The target was a Myb/SANT-like domain-containing protein from Aphanomyces invadans.

Target sequence: MTTSVKRRVFTEREDVLLLTQVSAEMPFLARRGKIMDVWDSVARNLATIGEFDRPQFDGKKAQARFLILLRDHRDNSNASRHASGAAENVTEKTILLDNLCNQVDEAKQEEGRRMTQ

Starting minibinder sequence: DEEEEEDMLEAAYALIDLFQDAIKRGGVKSEKAMELLERLKKFVEKVMNGDNDGIDEEFDELMEEIWEFFFFNQ

Backbone model:
């Protein structure tokens, strides 16, 4: 059920483009009520890139892919940590995800600190 | 139309997978995750039954709540 519905799976390049745009706009820092506005901006900017050929791509689809990428990256990083000393497959995508995962976690922790202070 | 509906369904199915995984991990957030999962499933059922009235706006609202779940609370 995973690959044939329609547009097909995201390519490595499309994921890198998405993650690069997320890094630039940081929708996870947006205020409540503005979050989807920033995600829509991410999607609009991606639509200007010819290599990101998805004409109906919008903020909700960008957000969905980002959440999946974060989940997969976190799971994969745990497996690599247990392999201890094994060379990781370091790619532009994994570098972006490692940085974004840290930023998302930091933003979530900062929000939690604000609520308790 | 059909291409847009397929795009929405693809995104919705990916999110259903995400929430099913979150529920397996448990905790207080699993109650909210189950709520959002059921709303996602009902959204998919609505689209598949051809009830396309206002589905784009409904999906936008769902995505706002989904993001808030992962970021701000329970």
């Amino acid at each position: 059920m995973t690959t044939s519905v329609k547009r097909r799976v995201f390519t490595e390049r499309e994921d890198v483009l998405l993650l690069t745009q997320v890094s630039a706009e940081m929708p996870f820092l947006a205020r409540r009520g503005k979050i989807m506005d920033v995600w829509d901006s991410v999607a609009r900017n991606l639509a200007t890139i010819g290599e990101f050929d998805r004409p109906q791509f919008d903020g909700k689809k960008a957000q969905a892919r980002f959440l999946i990428l974060l989940r997969d990256h976190r799971d994969n990083s745990n497996a690599s940590r247990h392999a201890s000393g094994a060379a990781e497959n370091v790619t532009e995508k994994t570098i972006l995800l490692d940085n974004l995962c840290n930023q998302v976690d930091e933003a979530k922790q900062e929000e939690g600190r604000r609520m308790t202070q | 139309d059909e291409e847009e509906e397929e795009d929405m369904l693809e995104a919705a199915y990916a999110l259903i997978d995400l929430f099913q995984d979150a529920i397996k991990r448990g905790g207080v957030k699993s109650e909210k995750a189950m709520e959002l999962l059921e709303r996602l499933k009902k959204f998919v059922e609505k689209v598949m039954n051809g009830d396309n009235d206002g589905i784009d706006e409904e999906f936008d609202e769902l995505m706002e709540e989904i993001w808030e779940f992962f970021f701000f609370n329970q």

All structures and binding outcomes described here were computed predictions, not measurements.

The first design, p.Glu64Leu, came out level in the prediction with the starting binder, which remained the reference (the best design so far). Glu64, on binder helix 3, had hydrogen-bonded to the backbone of target Gly33 and rested against target Met36. Leucine, whose side chain cannot hydrogen-bond, only grazed target Arg32, Ile35 and Met36. The bond therefore seemed dispensable in this setting.

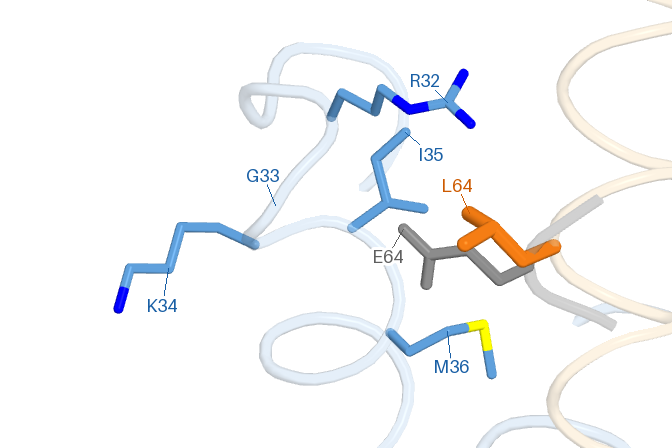
Binder edit p.Glu64Leu, with the old side chain in gray, the new one in orange and target residues Arg32 to Met36 in blue. The close-ups each come from a single predicted structure, whose polar contacts are dashed; the text goes by what most predictions agree on, which may be fewer bonds.

With p.Glu64Tyr, predicted binding was weaker, and the edit was dropped. Tyrosine exchanged the glutamate's contacts with target Gly33 and Met36 for hydrogen bonding and packing with target Arg32. Binder Asp56 also lost its salt bridge to target Lys60. Since leucine had been tolerated, the bulky ring may have disturbed the seating of helix 3.

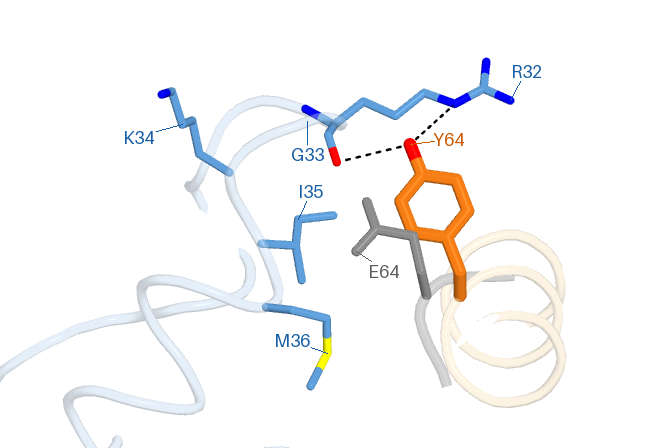
Binder edit p.Glu64Tyr beside target Arg32 to Met36.

The helix 1 combination p.Glu3Asp/p.Glu4Arg/p.Ala11Val left predicted binding about the same and was not kept. Both glutamates had only brushed target Gln56; Asp3 now formed a salt bridge with target Lys6, while Arg4 found no lasting partner. Val11 lay against target Lys60 and Lys61, where alanine had scarcely reached target Ala64. Losses elsewhere, including binder Phe71 against target Phe28, may have offset the gains.

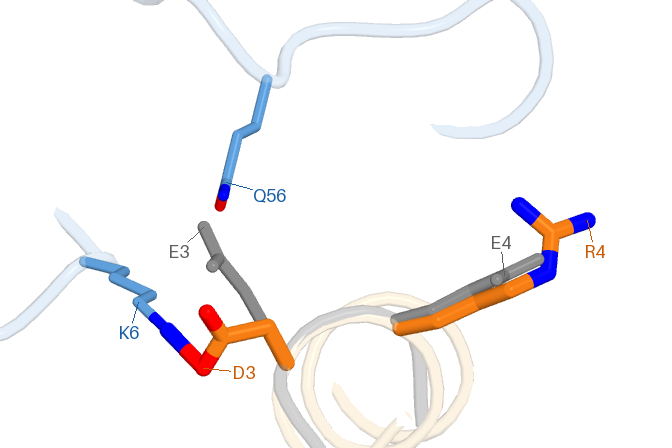
Edits p.Glu3Asp/p.Glu4Arg with target Lys6 and Gln56, the old binder overlaid on the new pose.

Next, p.Glu4Val/p.Ala14Ile/p.Phe72His came out behind in the prediction and was set aside. In the reference, binder Glu4 had skimmed target Gln56, binder Ala14 had touched target Ile68, and Phe72 on helix 3 had leaned on target Arg32, Ile35 and Glu111. The edited binder could not be placed reliably, so no new contacts were available to explain the decline.

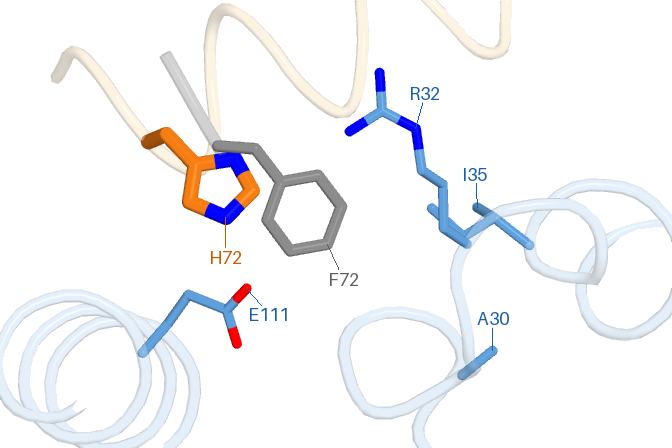
Edit p.Phe72His with target Ala30, Arg32, Ile35 and Glu111.

Predicted binding was essentially unchanged by p.Lys29Arg, and the reference stood. Neither lysine nor arginine at this binder loop position held a persistent contact with the target, consistent with an exchange of positive side chains mattering little.

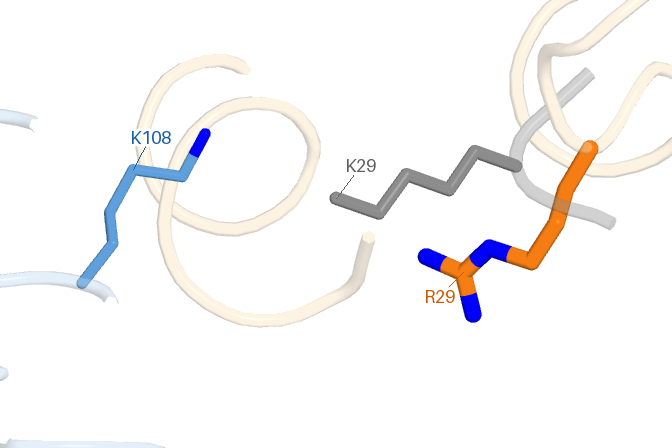
Edit p.Lys29Arg shown with target Lys108.

The design p.Phe71Ile came out ahead in the prediction and became the reference. Near the end of helix 3, phenylalanine had contacted target Phe28, Val104 and Ala107; isoleucine met target Leu67 and Val104. Binder Ala11 gained packing with target Lys61, and binder Gln74 a backbone hydrogen bond with target Lys108, although binder Ala14 loosened from target Ile68. A smaller, branched side chain perhaps let the helix settle better on this hydrophobic patch.

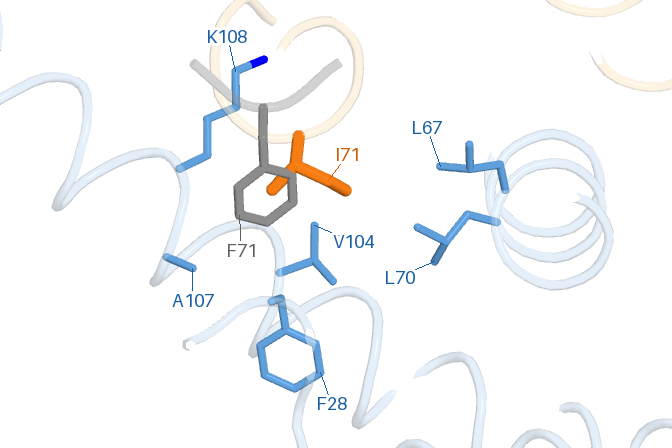
Edit p.Phe71Ile among target Phe28, Leu67, Val104 and Ala107.

Predicted binding was stronger with p.Ala11Val/p.Asp60Ser/p.Trp67Phe, and all three edits were carried forward. Val11 extended alanine's packing with target Lys61 to target Lys60. On helix 3, Ser60 replaced a salt bridge to that same Lys60 with a hydrogen bond, removing a negative charge near target Asp40. Phe67 kept tryptophan's contacts with target Phe28, Ile35, Trp39, Gln63, Phe66 and Leu67, and added target Pro27. Less repulsion or a better fit in this largely hydrophobic pocket could have helped, but no edit could be credited alone.

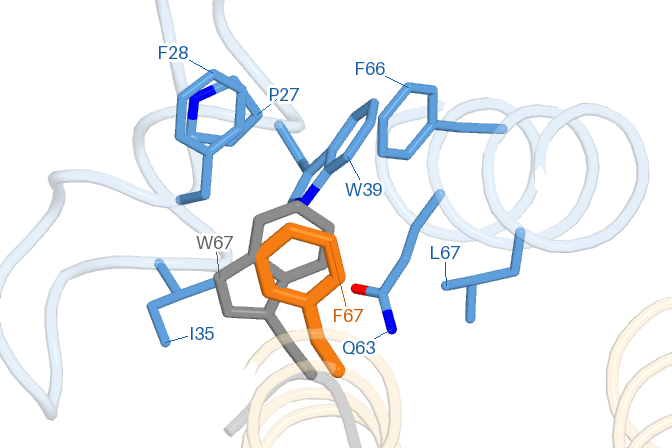
Edit p.Trp67Phe among target Pro27, Phe28, Ile35, Trp39 and Phe66.

The design p.Leu18Phe/p.Asp21Glu/p.Met63Tyr fell far behind in the prediction and was discarded. On helix 1, Leu18 had nestled against target Leu67, Ile68 and Arg71, and binder Asp21 had paired with that arginine. Met63, on helix 3, had lain along target Lys60 and Gln63. No dependable arrangement emerged for the new complex. The added rings may have crowded the interface, though their effects were not separated.

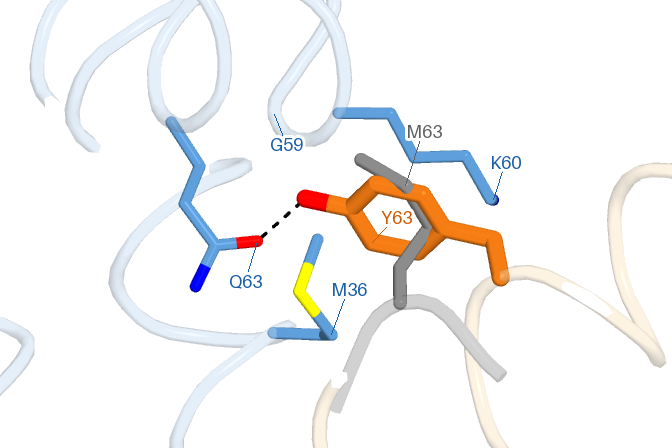
Edit p.Met63Tyr with target Met36, Gly59, Lys60 and Gln63.

Shortening a helix 3 side chain through p.Glu68Asp made predicted binding weaker, so the reference was retained. Glutamate had formed a salt bridge with target Arg32 and packed against target Arg32 and Ile35. Aspartate, one methylene shorter, kept only the salt bridge. This suggested that packing mattered here and that charge pairing could not replace it.

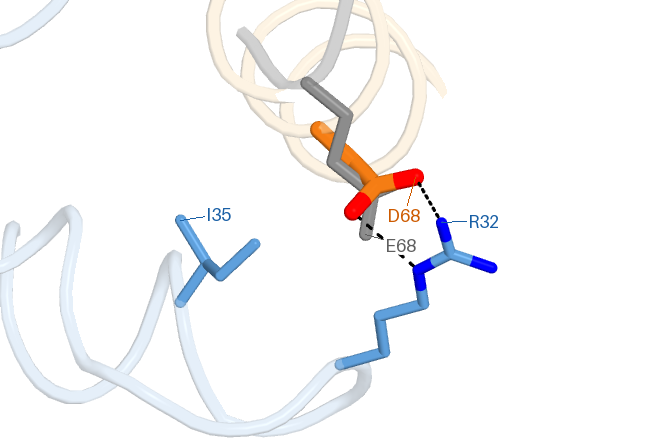
Edit p.Glu68Asp beside target Arg32 and Ile35.

For p.Asp7Tyr/p.Glu64Asp, predicted binding was much weaker, and neither edit was kept. Asp7 on helix 1 had packed and paired its charge with target Lys61. Binder Glu64, in this reference, had hydrogen-bonded along the target backbone from Gly33 to Met36. The new binding geometry was uncertain, but tyrosine removed a complementary charge, and aspartate may have been too short to reach that backbone.

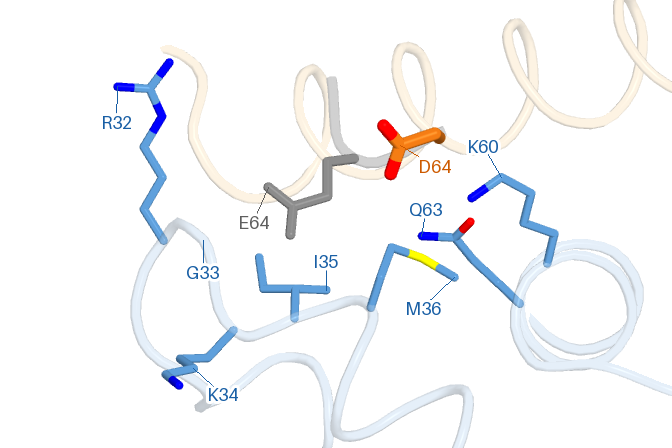
Edit p.Glu64Asp with target Arg32 to Met36, Lys60 and Gln63.

The pair p.Leu18Glu/p.Glu64Asp also came out far behind in the prediction and was rejected. Besides shortening binder residue 64, it put a charge where leucine had covered target Leu67, Ile68 and Arg71. Burying a carboxylate against nonpolar side chains is usually costly. However, the complex could not be modelled with confidence, and the edit shared with the previous design might have accounted for both results.

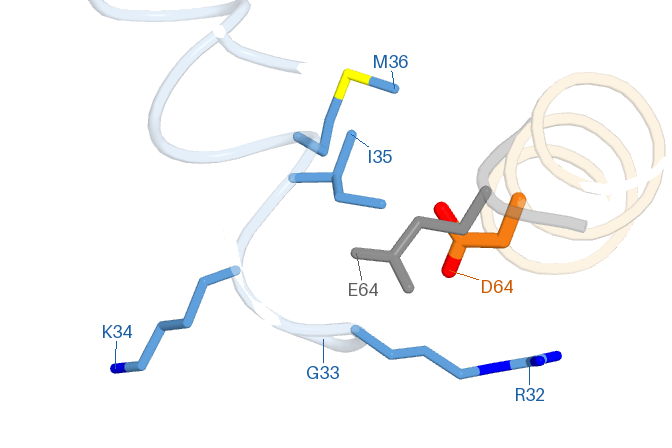
Edit p.Glu64Asp alongside the target stretch Arg32 to Met36.

With p.Glu3Asp/p.Asp56Glu, the prediction was about even, and the reference stayed. Binder residue 3 only skimmed target Gln56 in either form. On helix 3, Glu56 lost the aspartate's salt bridge to target Lys60, and binder Ser60 lost its hydrogen bond to that lysine. Binder Met8 gained packing there, possibly compensating.

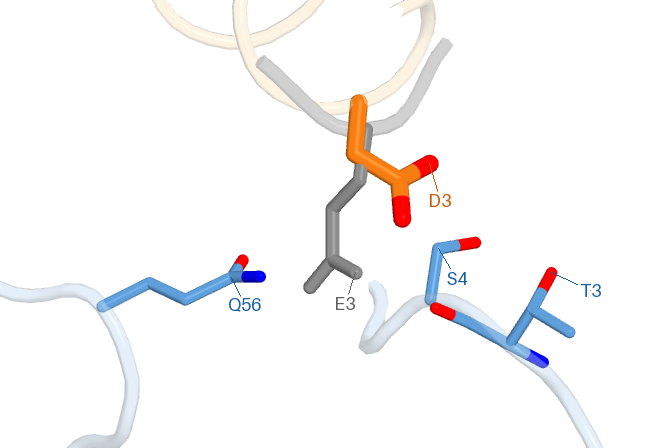
Edit p.Glu3Asp with target Thr3, Ser4 and Gln56.

The edit p.Met63Leu came out neither ahead nor behind in the prediction and was not adopted. Leucine preserved methionine's packing with target Lys60 and the backbone hydrogen bond with target Gln63, while shifting its other packing from target Gln63 to Met36. Target Lys60 lost its polar links to binder Asp56 and Ser60 but paired with binder Glu4. A similarly sized aliphatic side chain apparently served about as well.

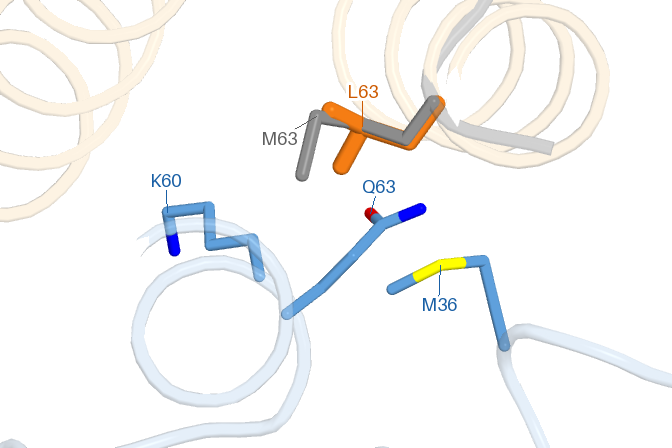
Edit p.Met63Leu with target Met36, Lys60 and Gln63.

Predicted binding was far weaker for p.Val11Tyr/p.Ser60Phe, which was dropped. Valine had sat against target Lys60 and Lys61; tyrosine touched target Lys60 and Ala64 and hydrogen-bonded to target Gln63. Phe60 met target Met36 in place of serine's hydrogen bond to target Lys60, and the salt bridge from binder Asp56 disappeared. Despite making new contacts, one or both rings may have been too large for the helices to sit well.

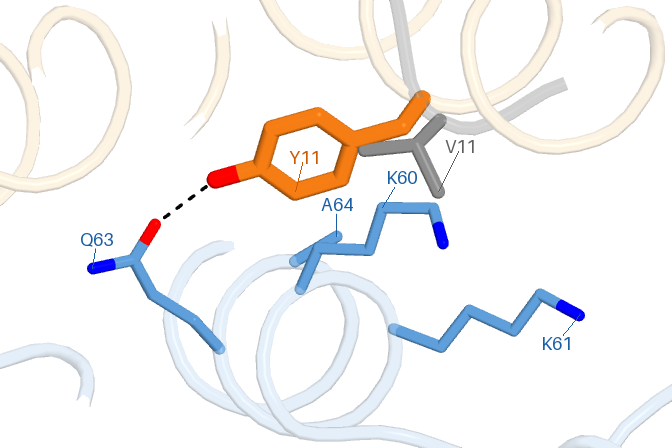
Edit p.Val11Tyr beside target Lys60, Lys61, Gln63 and Ala64.

On its own, p.Glu64Gly put the design far behind in the prediction, so glutamate stayed. Its hydrogen bonds to the target backbone from Gly33 to Met36 vanished along with its packing, leaving a faint touch on target Met36. Glycine also tends to destabilize helices. Because leucine had been tolerated, albeit in the starting binder, lost bulk and helix stability may have mattered as much as lost hydrogen bonds.

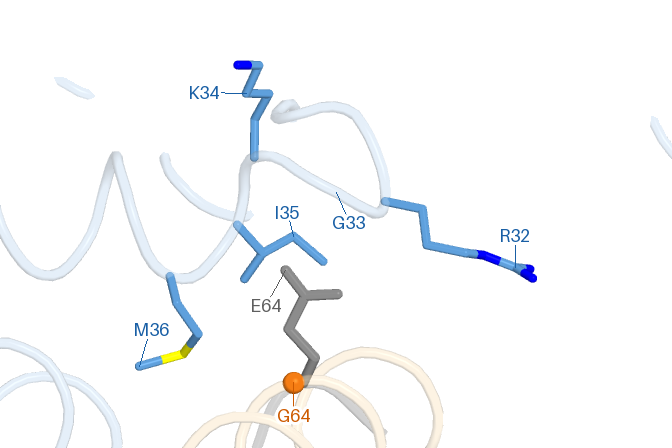
Edit p.Glu64Gly next to target Arg32 to Met36.

The design p.Phe67Asn had weaker predicted binding and was not kept. Asparagine still reached target Phe28 and Ile35 but gave up the ring's contacts with target Pro27, Trp39, Gln63, Phe66 and Leu67. Binder Glu68 also lost its packing with target Ile35. A small polar amide probably left the hydrophobic pocket underfilled.

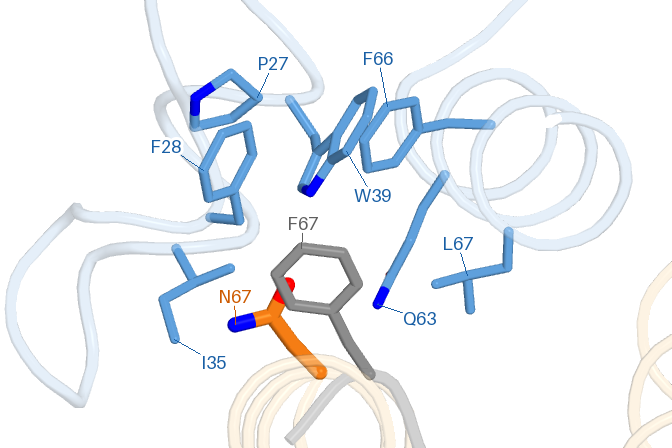
Edit p.Phe67Asn among target Phe28, Ile35, Trp39, Phe66 and Leu67.

Tested alone, p.Asp56Glu made no appreciable difference to predicted binding, and the reference held. Again target Lys60 lost both its salt bridge to binder residue 56 and its hydrogen bond to binder Ser60, and the glutamate found no stable partner. These links seemed to contribute little, as is common when water competes for polar groups.

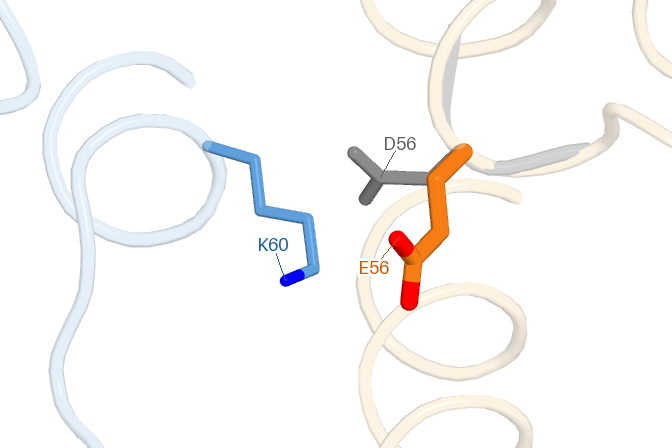
Edit p.Asp56Glu with target Lys60.

The helix 1 pair p.Glu3Gln/p.Ala14Gln came out ahead in the prediction and became the reference. Binder residue 3 remained in marginal contact with target Gln56, whereas Gln14 lay against target Ile68, which alanine had hardly reached. On helix 3, Glu64 and Glu65 gained salt bridges with target Arg32. The longer side chain at 14 was a plausible contributor, but its effect was not separated from removing the charge at 3.

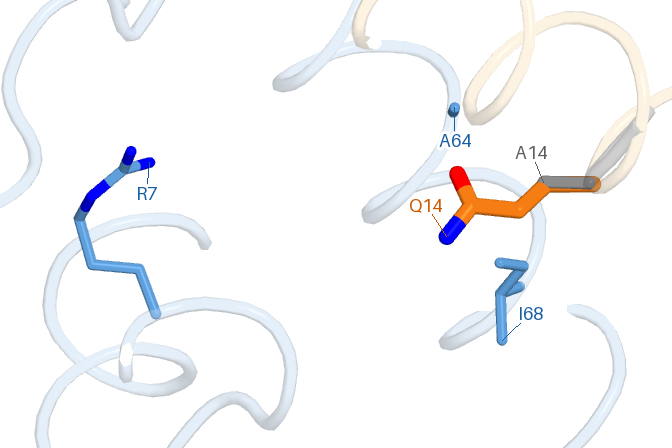
Edit p.Ala14Gln with target Arg7, Ala64 and Ile68.

With p.Glu68Val, predicted binding was stronger, and the edit was kept. Glutamate had paired with target Arg32 and touched target Ile35; valine simply packed against the arginine. Binder Met63 gained contact with target Met36, while binder Val11 lost target Lys60 and binder Glu64 lost its polar links to target Arg32 and Met36. Together with the aspartate result, this suggested that nonpolar contact at 68 was worth more than charge, though the contacts did not fully explain the gain.

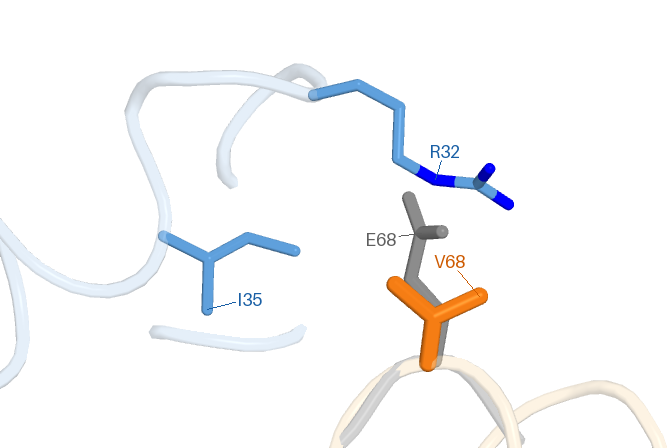
Edit p.Glu68Val beside target Arg32 and Ile35.

The best design overall carried p.Glu3Gln/p.Ala11Val/p.Ala14Gln/p.Asp60Ser/p.Trp67Phe/p.Glu68Val/p.Phe71Ile. Its predicted binding was far stronger than that of the starting binder, and its interface was modelled with confidence.

Final sequence: DEQEEEDMLEVAYQLIDLFQDAIKRGGVKSEKAMELLERLKKFVEKVMNGDNDGIDEEFSELMEEIFVFFIFNQ

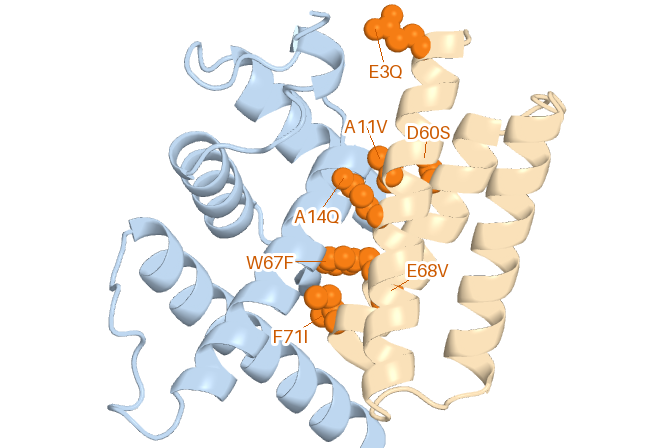
The whole final complex, with the target in pale blue, the binder in pale orange and side chains that differ from the start as orange spheres.

Against this target, the predictions favored a largely hydrophobic face on binder helix 3. That meant an aromatic ring at 67 for the pocket around target Phe28 and Trp39, isoleucine at 71 against target Val104, and valine at 68 against target Arg32. Methionine or leucine served at binder position 63, and glutamate at 64 reached the target backbone around Gly33. Binder Phe70 and Phe72 extended this face, though neither was tested alone.

On helix 1, the favored design kept Leu18 against target Leu67 and Ile68, with binder Asp7, Asp21 and Arg25 opposite target Lys61, Arg71 and Asp75, respectively. Binder Val11 and Gln14, like Ser60 on helix 3, were supported only in combinations, while binder positions 3, 29 and 56 tolerated conservative edits.

The predictions argued against glycine or tyrosine at binder position 64, asparagine at 67 and aspartate at 68. Less certainly, because the edits came in groups, they also disfavored aspartate at 64, a negative charge at 18, and aromatic rings at 7, 11, 18, 60 or 63.